The target is an Fe-S protein from Gammaproteobacteria, with this sequence: MLVLKPVKTPCVGICSTGIGDSVCRGCKRFGHEVINWNAYTHDQRLLIAQRLEAFLAQIVQNMIHIHDEKLLLAQIKHQQIQFKPEQNPYCWVFDLLRAGASQIQDLSQYGLALHANWKGTPLPVIRDNIDKDFYALSCAHYERYISPCFITAETLEQHK

The starting design is an 84-residue helical minibinder: SEKLEIFRRAFEEALERALEAALEEAGDDDEKAFEIFMEGALDGLVTAFSKVIAKGVSDEELDEMAESVKDMFVEALRRLRRAR

Structure prediction before any mutation:
């Protein structure tokens, strides 16, 4: 029997799909994914989680550079911050910021540096911008790739 | 490209399964058939995009895939309507 790691539900307690949003503001899943999550297979859940991981990692990498991954990992473990070791290390950075952005004196103690465009920006603002950009990216993908299927279906239904 | 072909095959297979499920499970209920098809097709679309995104794709590759999506989706939906 294969030992499969459980795919943790990505929701962080502020899912908002019931307010008319097509993307959950907390977990950034599409609305139909939130509704159908319990019916998905392990492989379907893993693919969705990997999409969210890829989006988040790219957004964090646009603002923060990891110059010492071993130091980052050691410091995250020392501070007992919850993270998923199997994820892209840029996702660990976001876990760190969520756990204590206002308490971090110097990113260099974590092997991290802000990119030049972000130097001087308070870390809580960086954290909030990452979340905002993650939501915006997920919404843009929904509008570009998912929403047109609903529009096409309505058009063909009207021309029965 | 190899990634575009992976996407195309995955989505095409999902559309065929969604069509088969709709025709088999809905009986004579056309609204139910449409709902089953739409649910399966949208899940298949997201699965195909998620699989390819996990392998690392450019925005240009995603745009090419989006163009393919419209053609494949329209054809599958027309097949559902003709079979009903």
């Amino acid at each position: 029997m294969l030992v499969l790691k459980p795919v943790k539900t990505p929701c962080v307690g502020i899912c908002s799909t019931g307010i008319g949003d097509s993307v959950c503001r907390g977990c950034k899943r599409f609305g139909h994914e939130v509704i159908n999550w319990n019916a998905y297979t392990h492989d379907q859940r893993l693919l969705i989680a990997q999409r969210l991981e890829a989006f988040l990692a790219q957004i964090v990498q646009n603002m923060i550079h990891i110059h010492d991954e071993k130091l980052l990992l050691a410091q995250i473990k020392h501070q007992q911050i919850q993270f998923k070791p199997e994820q892209n290390p840029y996702c660990w950075v976001f876990d760190l910021l969520r756990a204590g952005a206002s308490q971090i004196q110097d990113l260099s103690q974590y092997g991290l540096a802000l990119h030049a465009n972000w130097k001087g920006t308070p870390l809580p603002v960086i954290r909030d911008n990452i979340d905002k950009d993650f939501y915006a990216l997920s919404c843009a993908h929904y509008e570009r790739y998912i929403s047109p299927c609903f529009i096409t279906a309505e058009t063909l239904e009207q021309h029965k | 490209s190899e990634k575009l072909e992976i996407f195309r095959r995955a989505f095409e297979e999902a559309l065929e399964r969604a069509l088969e499920a709709a025709l088999e499970e809905a009986g004579d209920d056309d609204e139910k058939a449409f709902e089953i098809f739409m649910e399966g097709a949208l899940d298949g679309l997201v699965t195909a995009f998620s699989k390819v995104i996990a392998k690392g794709v450019s925005d240009e590759e995603l745009d090419e895939m989006a163009e393919s999506v419209k053609d494949m989706f329209v054809e599958a939906l027309r097949r559902l309507r003709r079979a009903r």

The site joins two largely helical stretches of the target, one from about Phe30 to Phe55 and the other from His141 to Lys160. The binder's second helix lies across both, while its third helix follows the later stretch. All structures and binding outcomes here are computed predictions, with no affinity measurements behind them.

Each mutant is built from and compared with the template, the best design so far. Substitutions always refer to the binder.

## Mutant 1: Glu39Thr

Glu39, on the binder's second helix, only grazes target Asn36. Replacing it with threonine gives a large predicted loss, and no reliable complex is obtained. So faint a contact does not explain the result, although threonine's branched side chain may suit the helix less well.

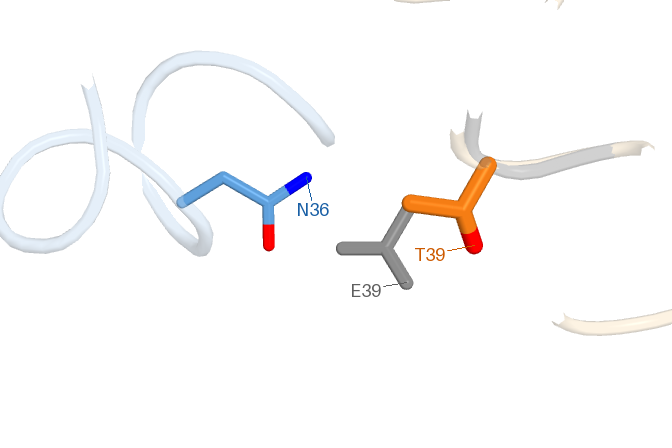
Glu39Thr is overlaid on the template's pose near target Asn36, with the old side chain gray, the new one orange and target residues blue. Dashes in these pictures mark polar contacts in a single prediction; the discussion ignores those that don't recur across predictions.

## Mutant 2: Glu39Ser/Thr47Gln/Ala54Asn

These second-helix positions all make marginal contact with the target: Glu39 with Asn36, Thr47 with Gln44 and Leu47, and Ala54 with Gln50. Predicted binding is reduced, and the binder's placement becomes uncertain. Serine and asparagine favor helices less than the residues they replace, which may contribute.

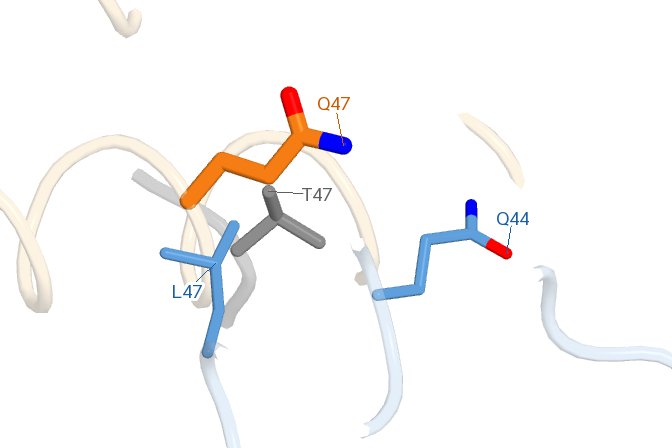
Thr47Gln is shown beside target Gln44 and Leu47.

## Mutant 3: Asp43Tyr/Lys51Arg/Leu62Phe/Asp63Thr

On the second helix, Asp43 hydrogen-bonds to target Tyr40 and Lys51 rests on target Leu47. On the third, Leu62 meets target Tyr145 and Asp63 forms a salt bridge with target Arg144. The modelled interaction gets much weaker, leaving no dependable pose. Removing two carboxylates while adding bulk could disturb both parts of the site, but the four effects cannot be separated.

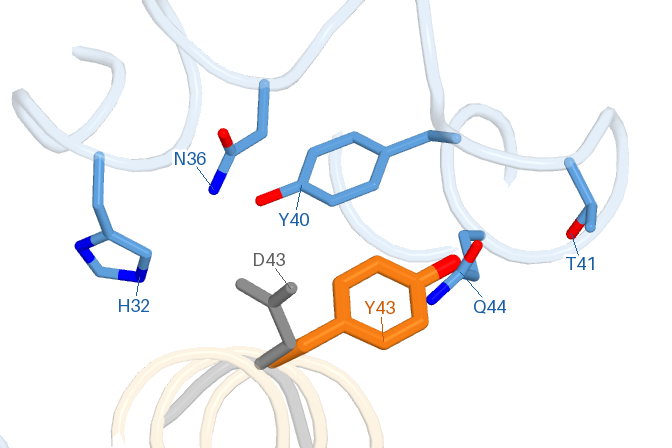
Asp43Tyr is laid onto the template's pose among target His32, Asn36, Tyr40, Thr41 and Gln44.

## Mutant 4: Lys51Phe

Binder Lys51, which lies against target Leu47, is exchanged for an aromatic residue. Predicted affinity decreases sharply, and the new contacts cannot be established. Lysine offers a flexible hydrocarbon stem with a charged tip that can stay in water, an arrangement a rigid ring may be unable to copy.

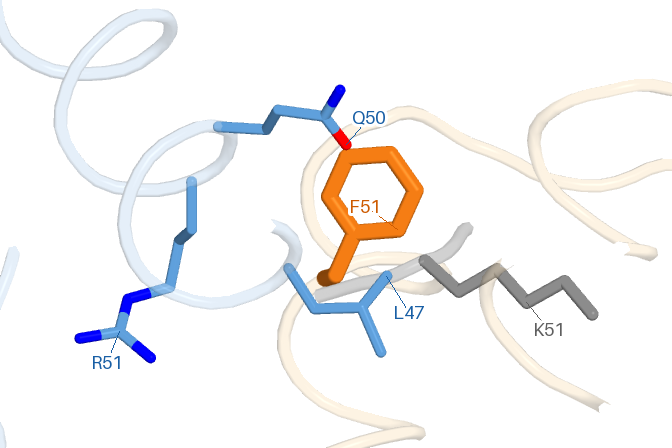
Lys51Phe appears with target Leu47, Gln50 and Arg51.

## Mutant 5: Met38His/Leu42Phe/Ala66Leu/Leu77Pro

All four original residues make nonpolar contacts with the target: Met38 with Ala153, Leu42 with Phe150, Ala66 with Tyr145, and Leu77 with Ala153 and Leu156. The result is a large predicted loss, with no well-defined complex. Proline is a plausible culprit because it interrupts helical hydrogen bonding, though it is not tested alone.

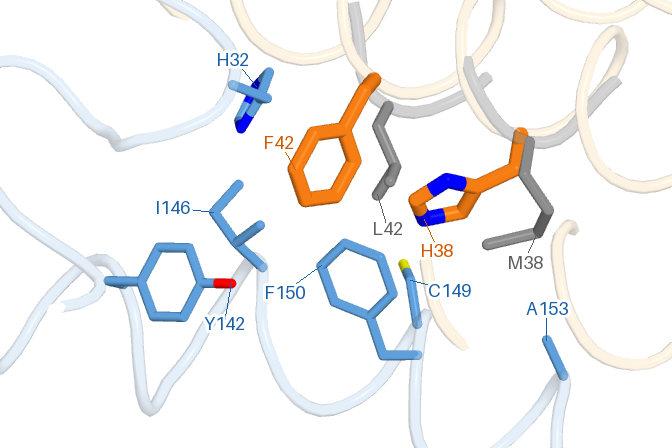
Leu42Phe and Met38His are overlaid on the template's pose near target His32, Tyr142, Phe150 and Ala153.

## Mutant 6: Leu62Arg

Leu62, on the binder's third helix, sits against target Tyr145. Arginine here is expected to reduce affinity, and the mutant cannot be placed with confidence. It probably gives up a useful nonpolar contact while bringing positive charge close to target Arg144.

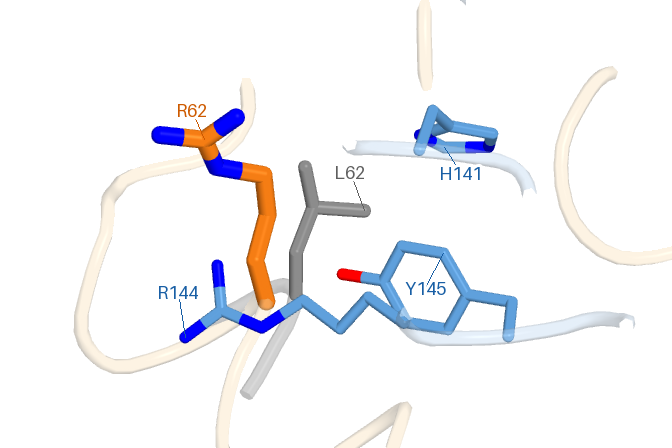
Leu62Arg is drawn with target His141, Arg144 and Tyr145.

## Mutant 7: Glu39Ile/Asp43Thr/Leu45Arg/Asp63Ser

In the template, Glu39 brushes target Asn36, Asp43 bonds to target Tyr40, Leu45 contacts target Ile146, and Asp63 pairs with target Arg144. Predicted binding is greatly reduced, and no trustworthy arrangement emerges. Placing a charge against Ile146 is likely to be costly, as may be the simultaneous change to two polar contacts.

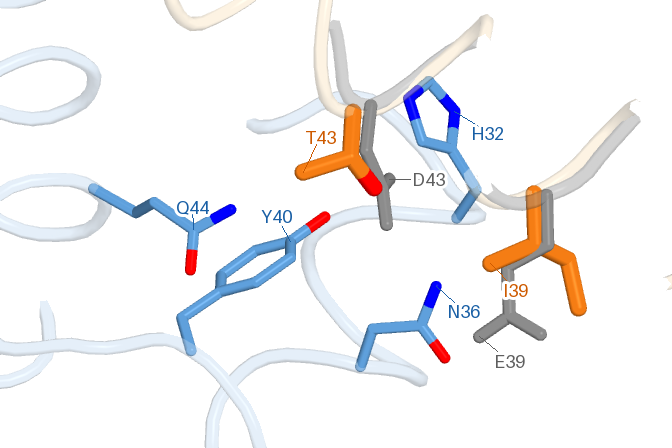
Glu39Ile and Asp43Thr are superimposed on the template's pose beside target His32, Asn36, Tyr40 and Gln44.

## Mutant 8: Val46Tyr

Val46, midway along the binder's second helix, nestles against target Phe30 and Glu33. With tyrosine, the modelled interaction gets weaker and its geometry is uncertain. The likely problem is size, since a long phenolic side chain needs much more room than valine.

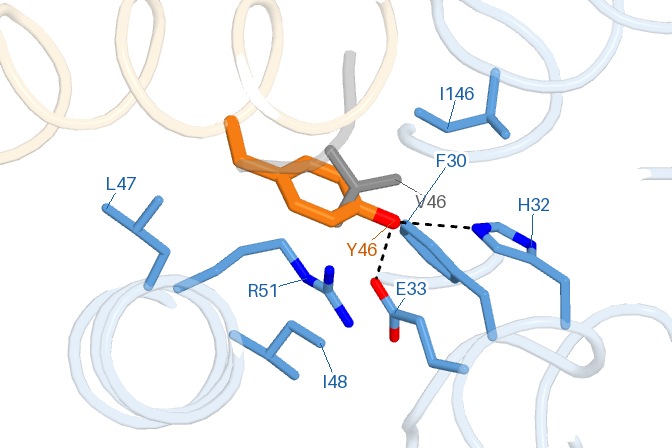
Val46Tyr is shown among target Phe30, His32, Glu33, Ile48 and Ile146.

## Mutant 9: Asp43Tyr

This time binder Asp43, which both touches and hydrogen-bonds to target Tyr40, changes alone. Predicted affinity decreases steeply, without a credible bound pose. This substitution from mutant 3 is therefore damaging by itself, perhaps because tyrosine cannot reproduce the short carboxylate's bond in the same space. That does not show its three earlier companions to be harmless.

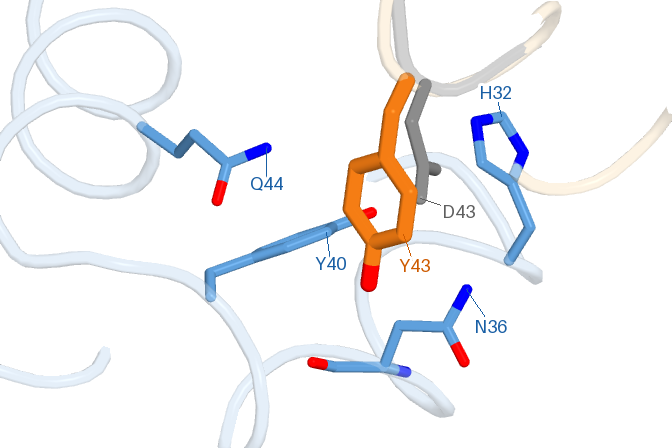
Asp43Tyr is placed on the template's pose with target His32, Asn36, Tyr40 and Gln44.

## Mutant 10: Phe34Leu/Val46Ile/Val69Ala

Binder Phe34 rests on target Ala153, Val46 meets target Phe30 and Glu33, and Val69 only skims target Cys149. Together the substitutions give a large predicted gain, and this mutant becomes the template.

Ile46 keeps valine's partners and also reaches target His32 and Ile48. Leu34 and Ala69 make only light contact, with target Glu157 and Cys149 respectively. Elsewhere, binder Leu42 now touches target His32, Asp43 hydrogen-bonds to that histidine, and Phe49 meets target Ile146. The second helix may be settling more closely into the site, but the credit belongs to all three substitutions as a set.

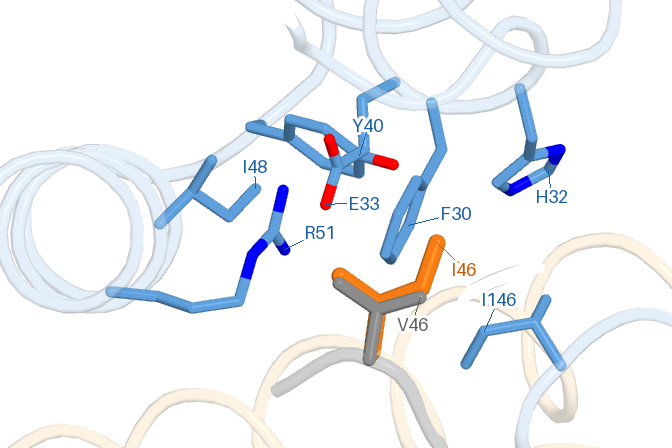
Val46Ile is surrounded by target Phe30, His32, Glu33, Ile48 and Ile146.

## Mutant 11: Ala66Met

The methyl group of Ala66, on the binder's third helix, lies against target Tyr145. Methionine is expected to reduce affinity greatly, and the complex is no longer clearly defined. The helices probably approach too closely here to admit a long side chain, which would also fit the loss in the mutant carrying Ala66Leu.

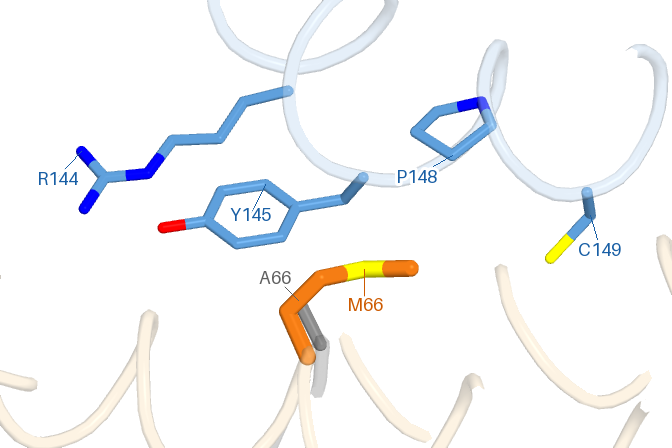
Ala66Met appears beside target Arg144, Tyr145, Pro148 and Cys149.

## Mutant 12: Asp63Leu

In this template, Asp63 has a salt bridge to target Arg144 and a hydrogen bond to target Tyr145. A large predicted loss follows its replacement, with no reliable picture of the new contacts. Leucine can make neither bond, and a wholly nonpolar side chain may sit badly in these polar surroundings. This does not establish that the salt bridge itself is required.

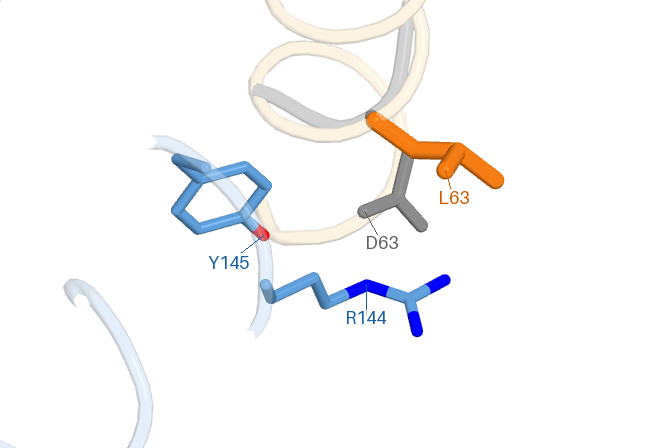
Asp63Leu is overlaid on the template's pose next to target Arg144 and Tyr145.

## Mutant 13: Thr47Phe/Leu62Phe/Asp63Glu

Binder Thr47 lightly contacts target Gln44 and Leu47, Leu62 leans on target Tyr145, and Asp63 bonds to target Arg144 and Tyr145. Predicted binding is strongly reduced.

Phe47 spreads over target Tyr40, Gln44, Leu47 and Ile48, and Phe62 over target His141, Arg144 and Tyr145. Glu63 keeps the salt bridge but not the hydrogen bond. Meanwhile, binder Phe49 loses target Ile146, and binder Ser50 loses both its packing and its hydrogen bond with target Arg51. The new rings may prop the binder away from the center of the site, so extra local contact need not mean a better interface.

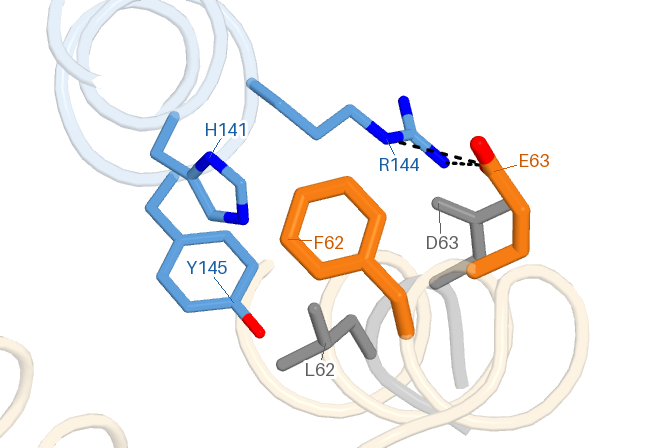
Leu62Phe and Asp63Glu are shown with target His141, Arg144 and Tyr145.

## Mutant 14: Arg81Phe

Arg81, near the end of the binder's third helix, makes only glancing contact with target Leu156 in this template. The modelled interaction gets far weaker with phenylalanine, and the pose is unresolved. The old contact explains little, though a positive charge may be useful near target Glu157.

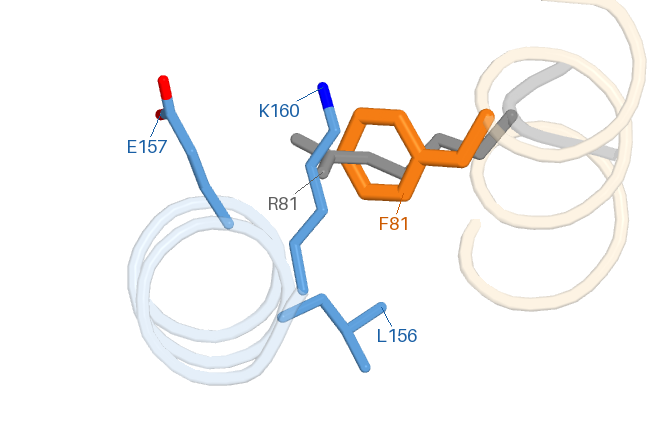
Arg81Phe is drawn near target Leu156, Glu157 and Lys160.

## Mutant 15: Ser50Asp

Ser50, on the binder's second helix, touches target Leu47 and Arg51 and hydrogen-bonds to the arginine. Predicted affinity increases with aspartate, and the substitution is carried into the template.

Asp50 retains both neighbors and forms a salt bridge with Arg51. That pairing appears to outweigh the close approach of a like charge, target Glu33. Nearby, binder Ile46 loses contact with Glu33 and gains target Ile146, while binder Ala54 no longer rests on target Gln50.

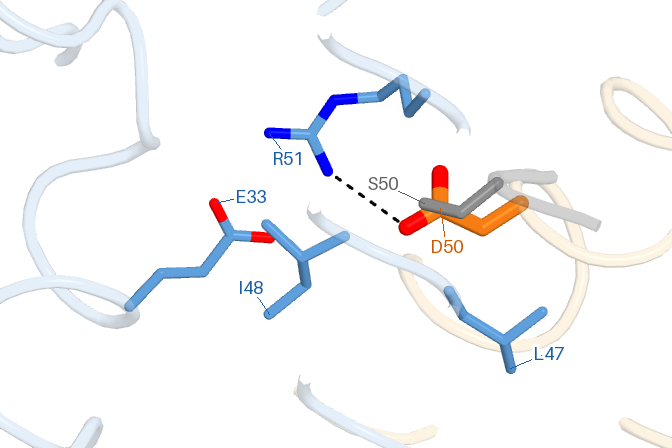
Ser50Asp sits among target Glu33, Leu47, Ile48 and Arg51.

## Mutant 16: Leu45Thr/Thr47Ile/Asp63Tyr/Arg81Ser

Binder Leu45 now contacts target Ile146, Cys149 and Phe150, while Thr47 grazes target Leu47. Asp63 bonds to target Arg144 and Tyr145, and Arg81 has a salt bridge to target Glu157 and a hydrogen bond to the backbone of target Leu156. Changing all four brings a large predicted loss, with no convincing complex. Reduced hydrophobic packing and lost polar links could both contribute.

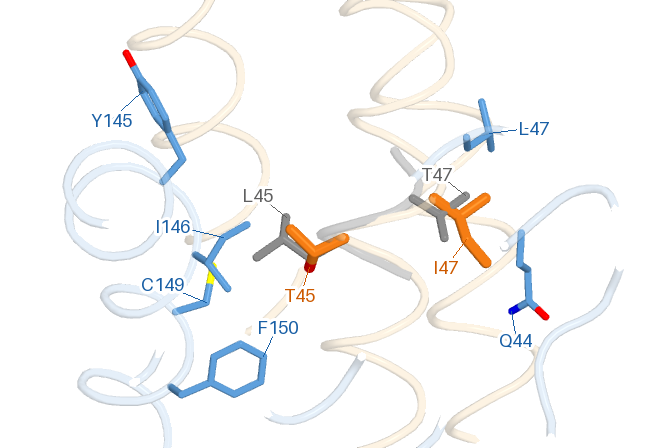
Leu45Thr and Thr47Ile are laid onto the template's pose near target Gln44, Leu47, Ile146, Cys149 and Phe150.

## Mutant 17: Met38Lys/Leu42Gln/Leu62Arg/Asp63Glu

Binder Met38 covers target Phe150 and Ala153, and Leu42 touches target His32 and Phe150. Leu62 and Asp63 both engage target Tyr145, with Asp63 also paired to target Arg144. Predicted affinity decreases greatly, and the binding mode is uncertain. Two nonpolar contacts become positively charged, a plausible cause given that Leu62Arg is unfavorable alone. The shares of the other substitutions are unknown.

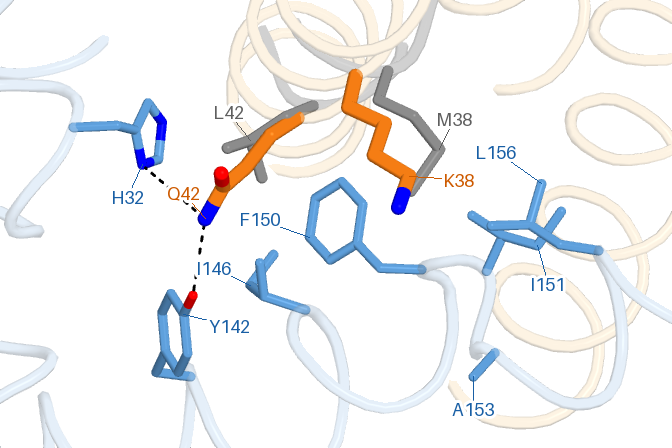
Leu42Gln and Met38Lys appear with target His32, Tyr142, Phe150 and Ala153.

## Mutant 18: Leu23Glu/Leu42Glu/Ile46Val/Asp63Arg

Leu23, on the binder's first helix, has no consistent target contact. Leu42 meets target His32 and Phe150, Ile46 meets target Phe30 and Ile146, and Asp63 bonds to target Arg144 and Tyr145. Predicted binding is greatly improved, and all four substitutions are kept.

Glu42 preserves leucine's contacts and adds hydrogen bonds to target His32 and Tyr142. Val46, the starting residue again, touches target Phe30, His32 and Ile146. Glu23 stays out of the interface, and Arg63 merely brushes Tyr145, so the Arg144 salt bridge is dispensable in this setting. Binder Asp43 gives up its hydrogen bond to His32 but gains packing with target Tyr40, and binder Phe49 reaches target His141. Glu42 offers an attractive explanation, with a stem that packs and a tip that accepts hydrogen bonds, but no mutant isolates it.

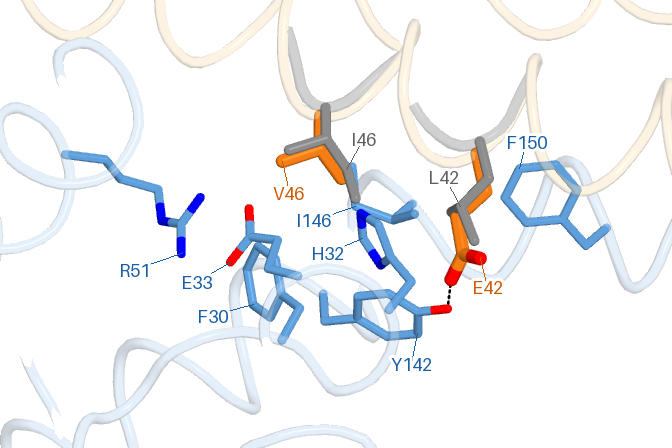
Ile46Val and Leu42Glu are shown with target Phe30, His32, Tyr142, Ile146 and Phe150.

## The resulting design and the target's preferences

Mutant 18 ranks best overall, with predicted binding far stronger than that of the start, from which it differs by Leu23Glu/Phe34Leu/Leu42Glu/Ser50Asp/Asp63Arg/Val69Ala.

Its sequence is: SEKLEIFRRAFEEALERALEAAEEEAGDDDEKALEIFMEGAEDGLVTAFDKVIAKGVSDEELREMAESAKDMFVEALRRLRRAR

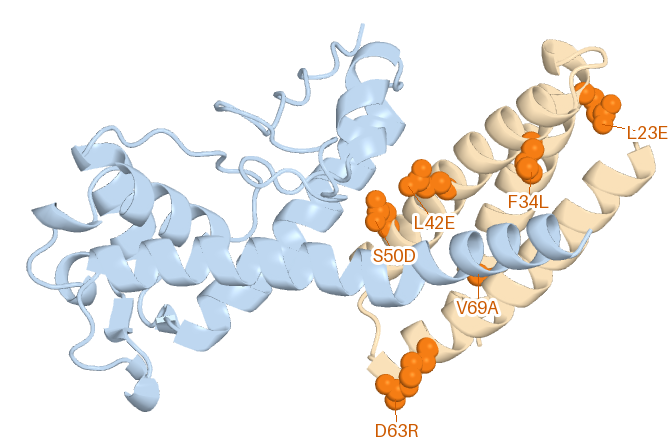
The whole final complex shows the target in pale blue and the binder in pale orange, with side chains that differ from the start as orange spheres.

The predictions favor a hydrophobic face shared by the binder's second and third helices. Met38, Leu45, Phe49, Leu62, Phe73 and Leu77 cover the target from His141 to Leu156, and Ile53 meets target Phe55, although the evidence for most of these comes from contacts rather than single substitutions. Binder position 46 suits valine or isoleucine against target Phe30, and position 66 appears to need a small side chain.

Around this face, the favored polar residues have specific partners: binder Glu42 with target His32 and Tyr142, Asp43 with target Tyr40, Asp50 with target Arg51, and Arg81 with target Glu157. Glu39 and Lys51 are also best retained. Position 63 carries either charge in high-ranking designs but fares poorly as leucine.

The predictions argue against the aromatic replacements tried at binder positions 43, 46, 51 and 81, a long side chain at 66, and arginine at 62. They also caution against adding bulk at the rim of the site when it comes at the expense of central contacts.